The target is a putative ring-cleavage extradiol dioxygenase from Nitrososphaeraceae.

Target sequence: MKQNSNSRKKSSNRQRSNNKDIKNDKMKVRKVIETCIYSHDLGSLKKFYSDILGLKVVDEEEGKFVFLKAGASMLLVFNSDRTFPSNDKLPPHGAYGNIHFALEIETGDYEKWKEHLAQNGVAIELEVNWKEARSLYFRDPSGNLVELITPGAWPVDC

Starting minibinder: QENDDEPLLVDFNDPEATRAFLEKRERLYEAWRASGLPADEYLSPRQQAALIVYKMQLRLMKRRGE

Predicted complex (target, then binder):
Amino acid sequence: MKQNSNSRKKSSNRQRSNNKDIKNDKMKVRKVIETCIYSHDLGSLKKFYSDILGLKVVDEEEGKFVFLKAGASMLLVFNSDRTFPSNDKLPPHGAYGNIHFALEIETGDYEKWKEHLAQNGVAIELEVNWKEARSLYFRDPSGNLVELITPGAWPVDC
Amino acid sequence: QENDDEPLLVDFNDPEATRAFLEKRERLYEAWRASGLPADEYLSPRQQAALIVYKMQLRLMKRRGE
């Protein structure tokens, strides 16, 4: 009797049959835990992601960064003037130009999100019905292409 | 330049709409590449988003064996 209840209190006298479980717990990456974006105007991005998209601000420092929670992951917004030009205090990091990334939403909320974006003056550039998912494409105030997508397009675990 | 020819809705569950979208974006991509210009000088914002969608759809079809 060996289910995870293999735990069991039971006991007692299990031989080496559990070695495969230990082996399966070896090193692995679990997920992408943060996505970083860069802007000259943190205030506009903070309002967009927190007030319109509803991401929770977890930490911030005026003029430097805003860190927001997006479900089980983080969106980190950096001031590109502090991380992009060479800076003797920290190695420079950043990205040139606009980027694209996607945030997952519930399938049942798709039409509510579409209406919410419209009511908040966010122009939807494309709406896409994929085979197994749907997406809304729009821009943040810095011109990055943001996508809200329902689950199903990728073989990822929820 | 504004391009009103790009659709606001793309429905890849419609086979004819899929073929039309993919063929038109393939021609747009080839024309852009032939121009030698940066994307923001040749393509409208909507055209840029449409090419991102085009490439993603091709990738998803390849993964499905289509």

Every structure here is predicted, and every verdict on binding is computed from those structures rather than measured.

What happens when the starting binder takes N13->K, A49->L and I52->V? Its loop residue N13 hydrogen-bonds to the backbone of target W130, while A49 and I52, in its second helix, rest against target L145 and H100.

Prediction: The candidate scores below the start, which remains the working design. L49 reaches more of the target, but K13 lacks the hydrogen bond, the shorter V52 leaves H100, and binder P45 loses its backbone bond to target R139. The larger leucine may push the helix out of place.

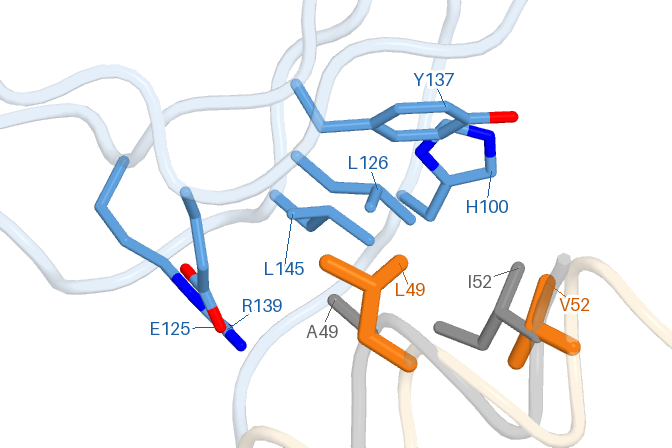
A49->L and I52->V near target H100, Y137 and L145, with old side chains gray, new ones orange and target residues blue. Only one of the repeated predictions is pictured each time, with dashes for its possible hydrogen bonds; the description keeps to bonds found in a majority of the models.

How do L8->F, P45->E and R59->W compare? Binder strand residue L8 makes a backbone hydrogen bond with target E127. In the second helix, the P45 backbone bonds to target R139, and R59 grazes target W154.

Prediction: The modelled interaction is essentially unchanged, so the working design stays. Both backbone bonds survive, E45 lies against R139, and W59 only brushes W154. Preserving the main-chain links may explain the tolerance.

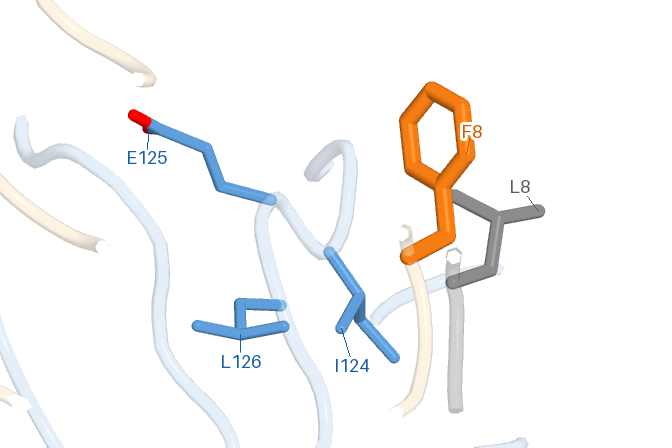
L8->F beside target I124, E125 and L126.

What follows from S44->T, P45->R and R46->Q, where the binder's second helix begins? S44 has no lasting contact, P45 has its backbone bond to target R139, and R46 skims target E125 and L126.

Prediction: The modelled interaction gets stronger, and all three mutations enter the working design. Q46 hydrogen-bonds to the E125 backbone, and R45 lies along R139 despite their like charges. Binder L8 gains a backbone bond to E125 and contact with L126, while binder P7 meets target I124. Longer strand pairing plausibly helps, though no single mutation can be credited.

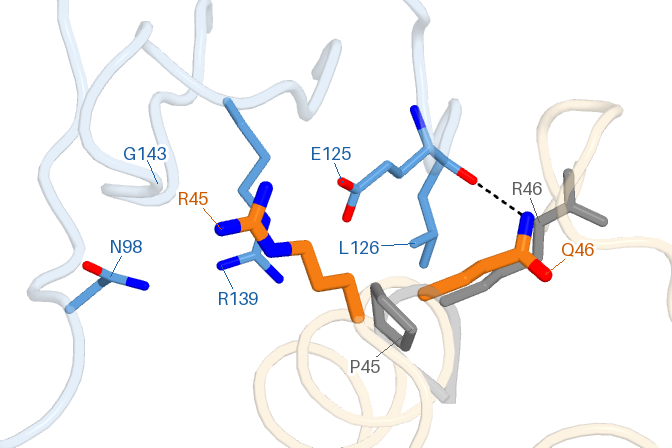
P45->R and R46->Q with target E125, L126 and R139.

Where do L9->M, N13->H and R45->W lead? Binder L9 leans on target E127, N13 bonds to the backbone of target W130, and R45 sits alongside target R139.

Prediction: This candidate scores far below the working design, and no reliable binding arrangement emerges. Tryptophan may be too bulky beside R139, or histidine may fail to replace asparagine's hydrogen bond, but the causes cannot be separated.

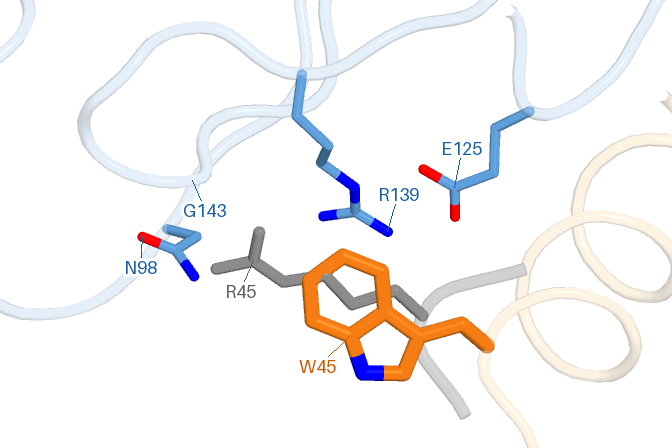
R45->W near target N98, E125 and R139.

What is the effect of P7->V, L9->K and D14->S? Binder P7 touches target I124 just ahead of the strand, L9 touches target E127, and loop residue D14 has no stable partner.

Prediction: The score is about level, and the working design is retained. V7 spreads across I124, L126 and E127, while K9 only grazes E127, forming no salt bridge despite the opposite charge. S14 stays clear. Small gains and losses may cancel.

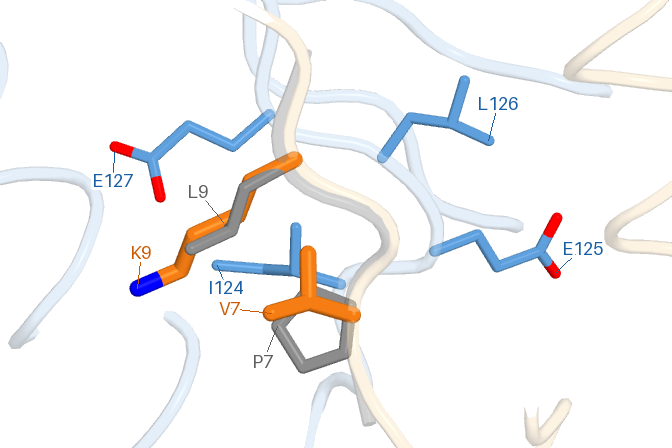
P7->V and L9->K along target I124 through E127.

How does the binder respond to L9->Q, F12->L and R45->K? L9 contacts target E127 and R45 contacts target R139. F12 covers target V128 and W130 and pairs its backbone with N129.

Prediction: The modelled interaction gets weaker. Q9 adds a hydrogen bond to E127, and L12 and K45 keep their predecessors' partners, but binder D11 loses target N129. Leucine may cover the hydrophobic patch less fully than phenylalanine's ring.

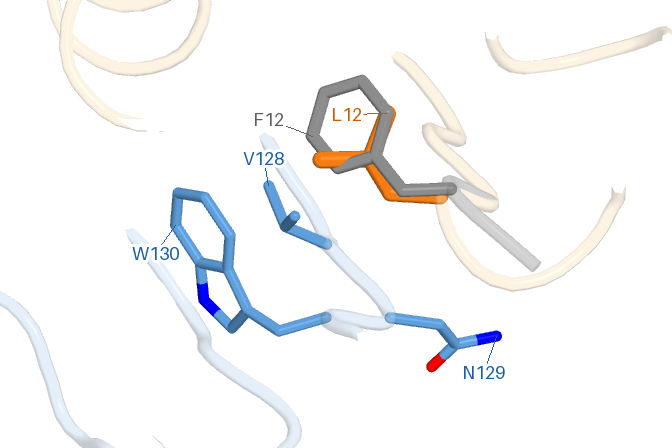
F12->L against target V128, N129 and W130.

What about Q48->E, R63->D and E66->L? All three binder residues make only glancing contact: Q48 with target R139, R63 with target W154 and P155, and the terminal E66 with target K131.

Prediction: The candidate falls below the working design, although E48 forms a salt bridge with R139. Neither D63 nor L66 holds on to the target. A short, charged aspartate probably suits the nonpolar W154 and P155 poorly, and an exposed salt bridge may offer little compensation.

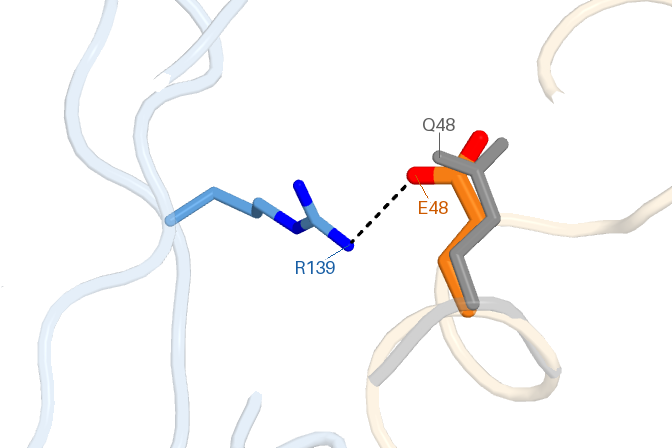
Q48->E beside target R139.

What do E6->T, L9->F and D11->A do together? Binder E6 brushes target I124 and E125, while L9 and D11, on the strand, lie against target E127 and N129.

Prediction: The modelled interaction becomes much weaker. F9 spans E127 and N129, but T6 loses touch, A11 scarcely reaches N129, and binder N13 loses its bond to target W130. An aromatic ring may be a poor match for these polar neighbors.

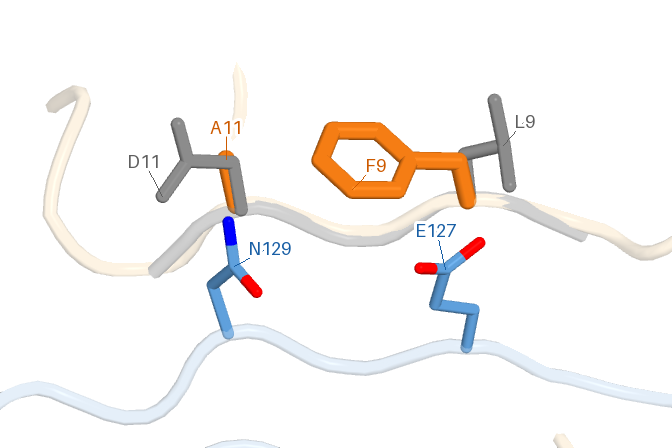
L9->F and D11->A opposite target E127 and N129.

How does a candidate with L8->N, N13->T and R64->L score? Binder L8 pairs with the backbone of target E125 and E127 and touches L126. N13 bonds to target W130, and R64 lies against the like-charged target K131.

Prediction: It scores far below the working design. N8 keeps only the E127 bond, T13 loses its hydrogen bond, and L64 hardly meets K131. Binder P7 and Q46 also lose their links to target I124 and E125. The paired strand seems to fray at both ends.

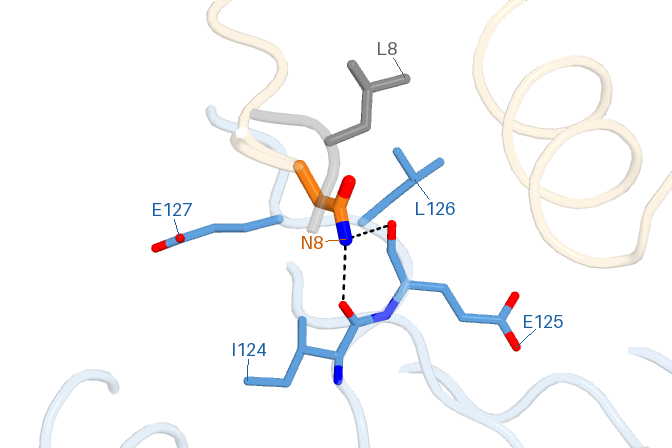
L8->N next to target I124 through E127.

What comes of R45->P, A49->D and V53->S in the binder's second helix? R45 flanks target R139, A49 touches target L145, and V53 nestles among target L126, V128, W130 and Y137.

Prediction: The score drops far below the working design's, with no dependable placement of the binder. Proline was workable at position 45 in the start, so suspicion falls more on the charged D49 and polar S53, which would be costly to bury against a hydrophobic surface.

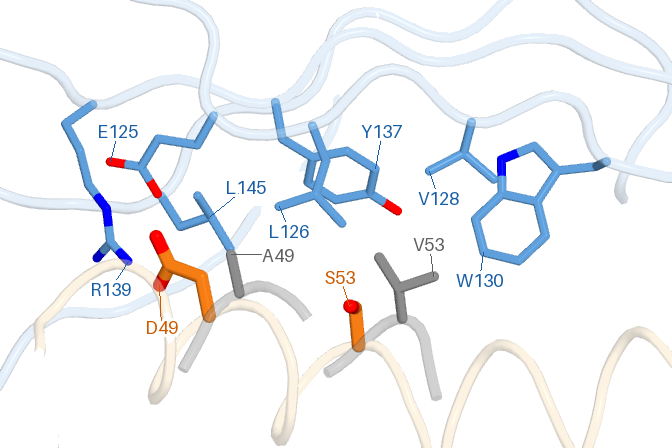
V53->S and A49->D, overlaid on the working design's pose, with target L126, V128, W130, Y137 and L145.

How do E6->P, L9->F and E66->Q fare? Binder E6 lightly touches target I124 and E125, L9 rests on target E127, and E66 skims target K131.

Prediction: A much weaker modelled interaction results. F9 again spans E127 and N129, while P6 and Q66 make no lasting contact. Binder Q46 loses its bond to target E125, and binder R64 leaves K131. This candidate shares both L9->F and the loss of E6 with an earlier low scorer, so either could be responsible.

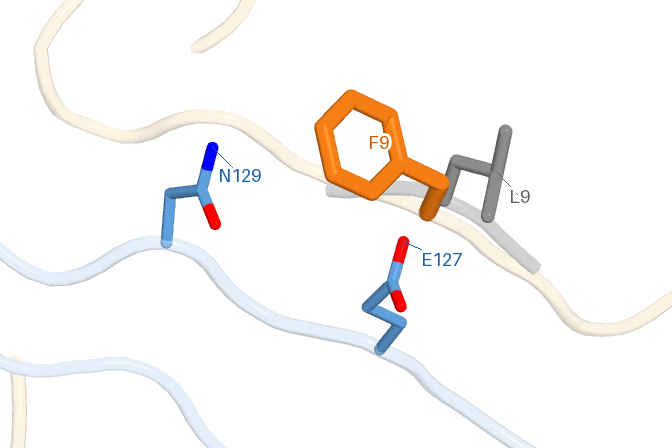
L9->F over target E127 and N129.

What changes with P7->V, E26->R and R63->I? Binder P7 sits against target I124, E26 in the first helix has no steady partner, and R63 grazes target W154 and P155.

Prediction: The candidate lands far below the working design. I63 settles against W154 and P155 and R26 stays clear, but V7 leaves I124 and binder L8 loses its backbone bond to target E125. Shortened pairing may matter, though P7->V was tolerated earlier and is not clearly the cause.

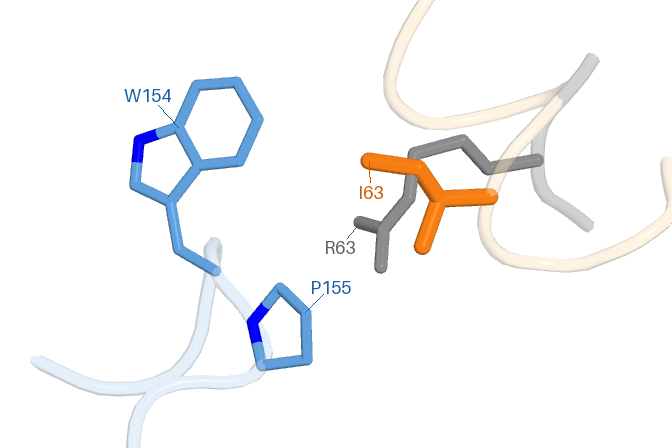
R63->I beside target W154 and P155.

Do P7->K, V10->I and R45->H alter the picture? Binder P7 contacts target I124 and R45 contacts target R139. V10 touches target V128 and pairs its backbone with E127 and N129.

Prediction: The modelled interaction weakens greatly. I10 keeps its bonds and also reaches target L126, and H45 stays by R139. However, K7 leaves I124, binder L8 loses its E125 bond, and both L8 and binder V53 lose L126. The extra bulk of isoleucine may crowd out those neighbors.

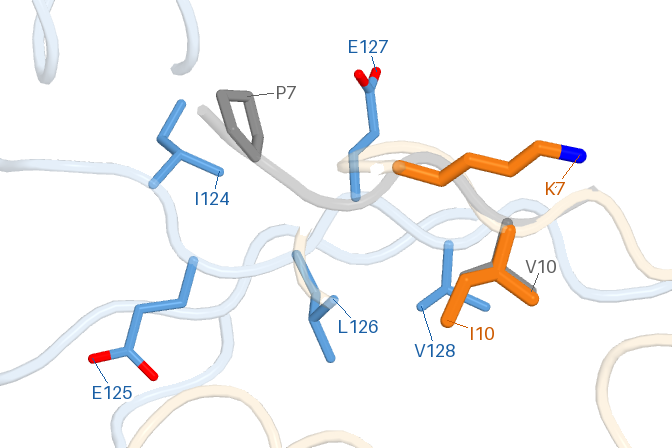
V10->I and P7->K along target I124 through V128.

What results from P7->V, R45->P and Q57->E? Binder P7 meets target I124, R45 engages target R139 through both backbone and side chain, and Q57 in the second helix brushes target W130.

Prediction: The working design scores far above this candidate. P45 retains only the backbone bond, V7 shifts to target L126, and binder L8 again loses its bond to target E125. E57 still just brushes W130. The changes may undo the extended pairing, and a negative charge beside tryptophan could add a cost.

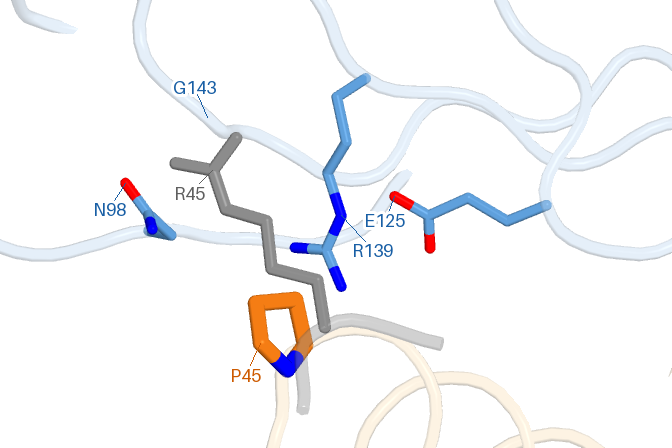
R45->P near target E125, R139 and G143.

How does the binder take N13->Y, R45->F and R64->T? N13 hydrogen-bonds to the backbone of target W130, and the arginines lie against target R139 and K131, respectively.

Prediction: It scores far lower, and its position on the target is uncertain. The like-charge pairs are removed from the sequence to no benefit. As in the R45->W candidate, rings replace both N13 and R45, which suggests that at least one site accommodates them badly.

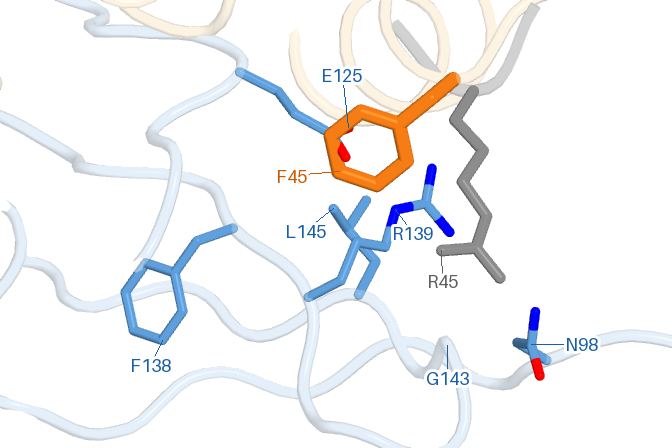
R45->F, overlaid on the working design's pose, near target E125, R139 and L145.

What is the outcome of L9->W, D11->N and R64->K? Binder L9 and D11 face target E127 and N129, while R64 rests against target K131.

Prediction: The modelled interaction is far weaker. W9 covers E127 and N129, N11 keeps touching N129, and K64 loses contact. These modest shifts do not explain so large a fall, although every candidate with an aromatic residue at position 9 has scored poorly.

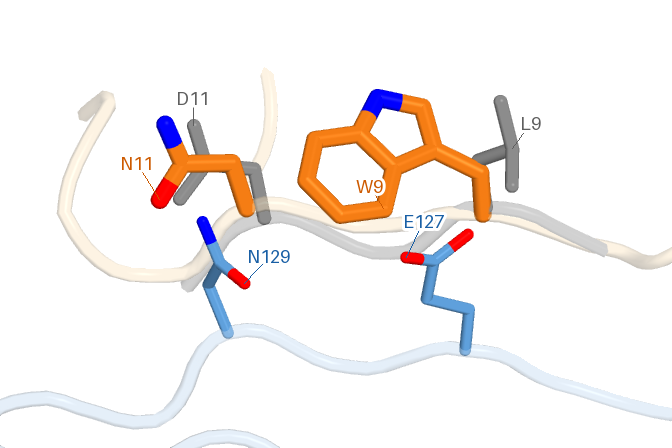
L9->W and D11->N facing target E127 and N129.

Where do E6->N, L8->V and Q46->S leave the binder? E6 skims target I124 and E125. L8 pairs with target E125 and E127 and touches L126, while Q46 bonds to the E125 backbone.

Prediction: They leave it far below the working design. N6 loses touch, V8 keeps only the E127 bond, S46 makes no hydrogen bond, and binder P7 leaves target I124. The shorter side chains probably cannot secure this end of the target strand.

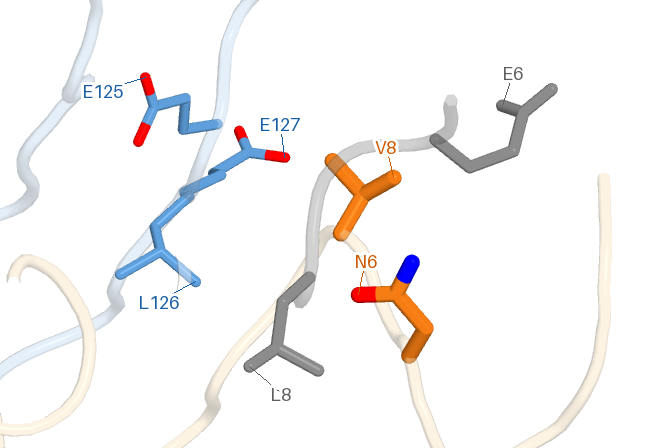
L8->V and E6->N with target E125, L126 and E127.

What happens with R59->S, R63->I and R64->Y, toward the end of the binder's second helix? R59 has no consistent contact, R63 grazes target W154 and P155, and R64 lies against target K131.

Prediction: The candidate scores above the working design and replaces it. I63 fits against W154 and P155, while Y64 touches P155 and hydrogen-bonds to the backbone of target A153. S59 brushes W154, and binder L60 and I52 gain target A153 and H100. Covering this nonpolar loop while removing repulsion from K131 likely helps. R63->I also appeared in a much lower-scoring candidate, so it does not guarantee a gain.

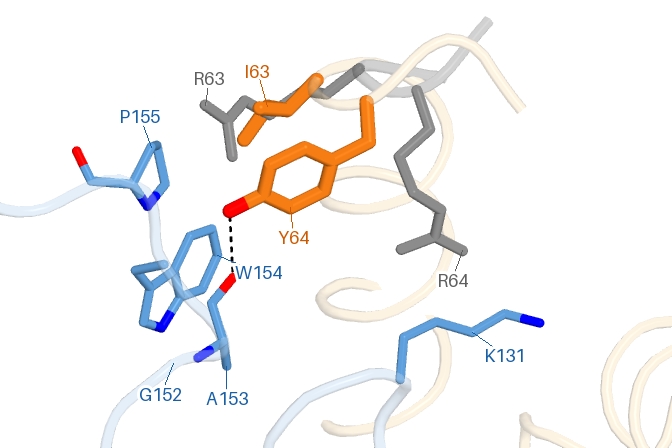
R64->Y and R63->I with target K131, A153, W154 and P155.

The best design overall carries S44->T, P45->R, R46->Q, R59->S, R63->I and R64->Y. It scores far above the start and has a confidently predicted interface.

Final sequence: QENDDEPLLVDFNDPEATRAFLEKRERLYEAWRASGLPADEYLTRQQQAALIVYKMQLSLMKIYGE

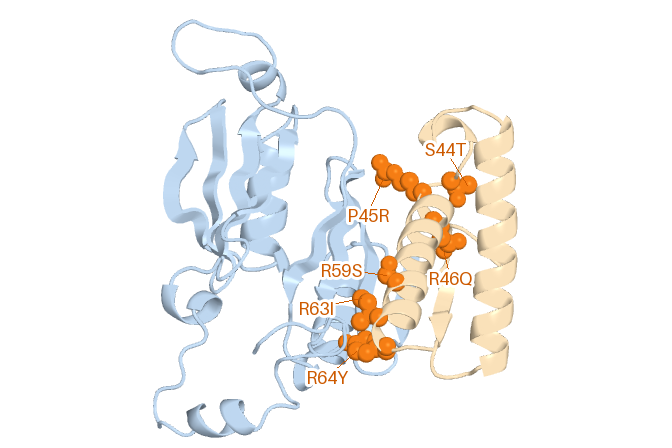
The final complex, with the target pale blue, the binder pale orange and side chains that differ from the start shown as orange spheres.

The predictions favor a binder that pairs its backbone with target E125, E127 and N129 through positions 8, 10 and 12. Hydrophobic L8, V10 and F12 cover target L126, V128 and W130, while the amides of binder N13 and Q46 suit hydrogen bonding at either end of that strand.

On the binder's second helix, they favor arginine at 45 beside target R139, a small nonpolar A49 against target L145, I52 against target H100, and V53 in the hydrophobic patch around target Y137. Binder M56, L60 and I63 supply nonpolar cover for the surface formed by target W130, W154 and P155, and Y64 offers both a ring and a hydrogen bond to the target's A153 loop.

Because mutations came in groups, the cautions are tentative. The predictions disfavor aromatic residues at binder positions 9, 13 and 45, polar or charged ones at 49 and 53, aspartate at 63, and shorter side chains at 8 and 46. Above all, they favor keeping the strand pairing intact, since new contacts elsewhere did not make up for its loss.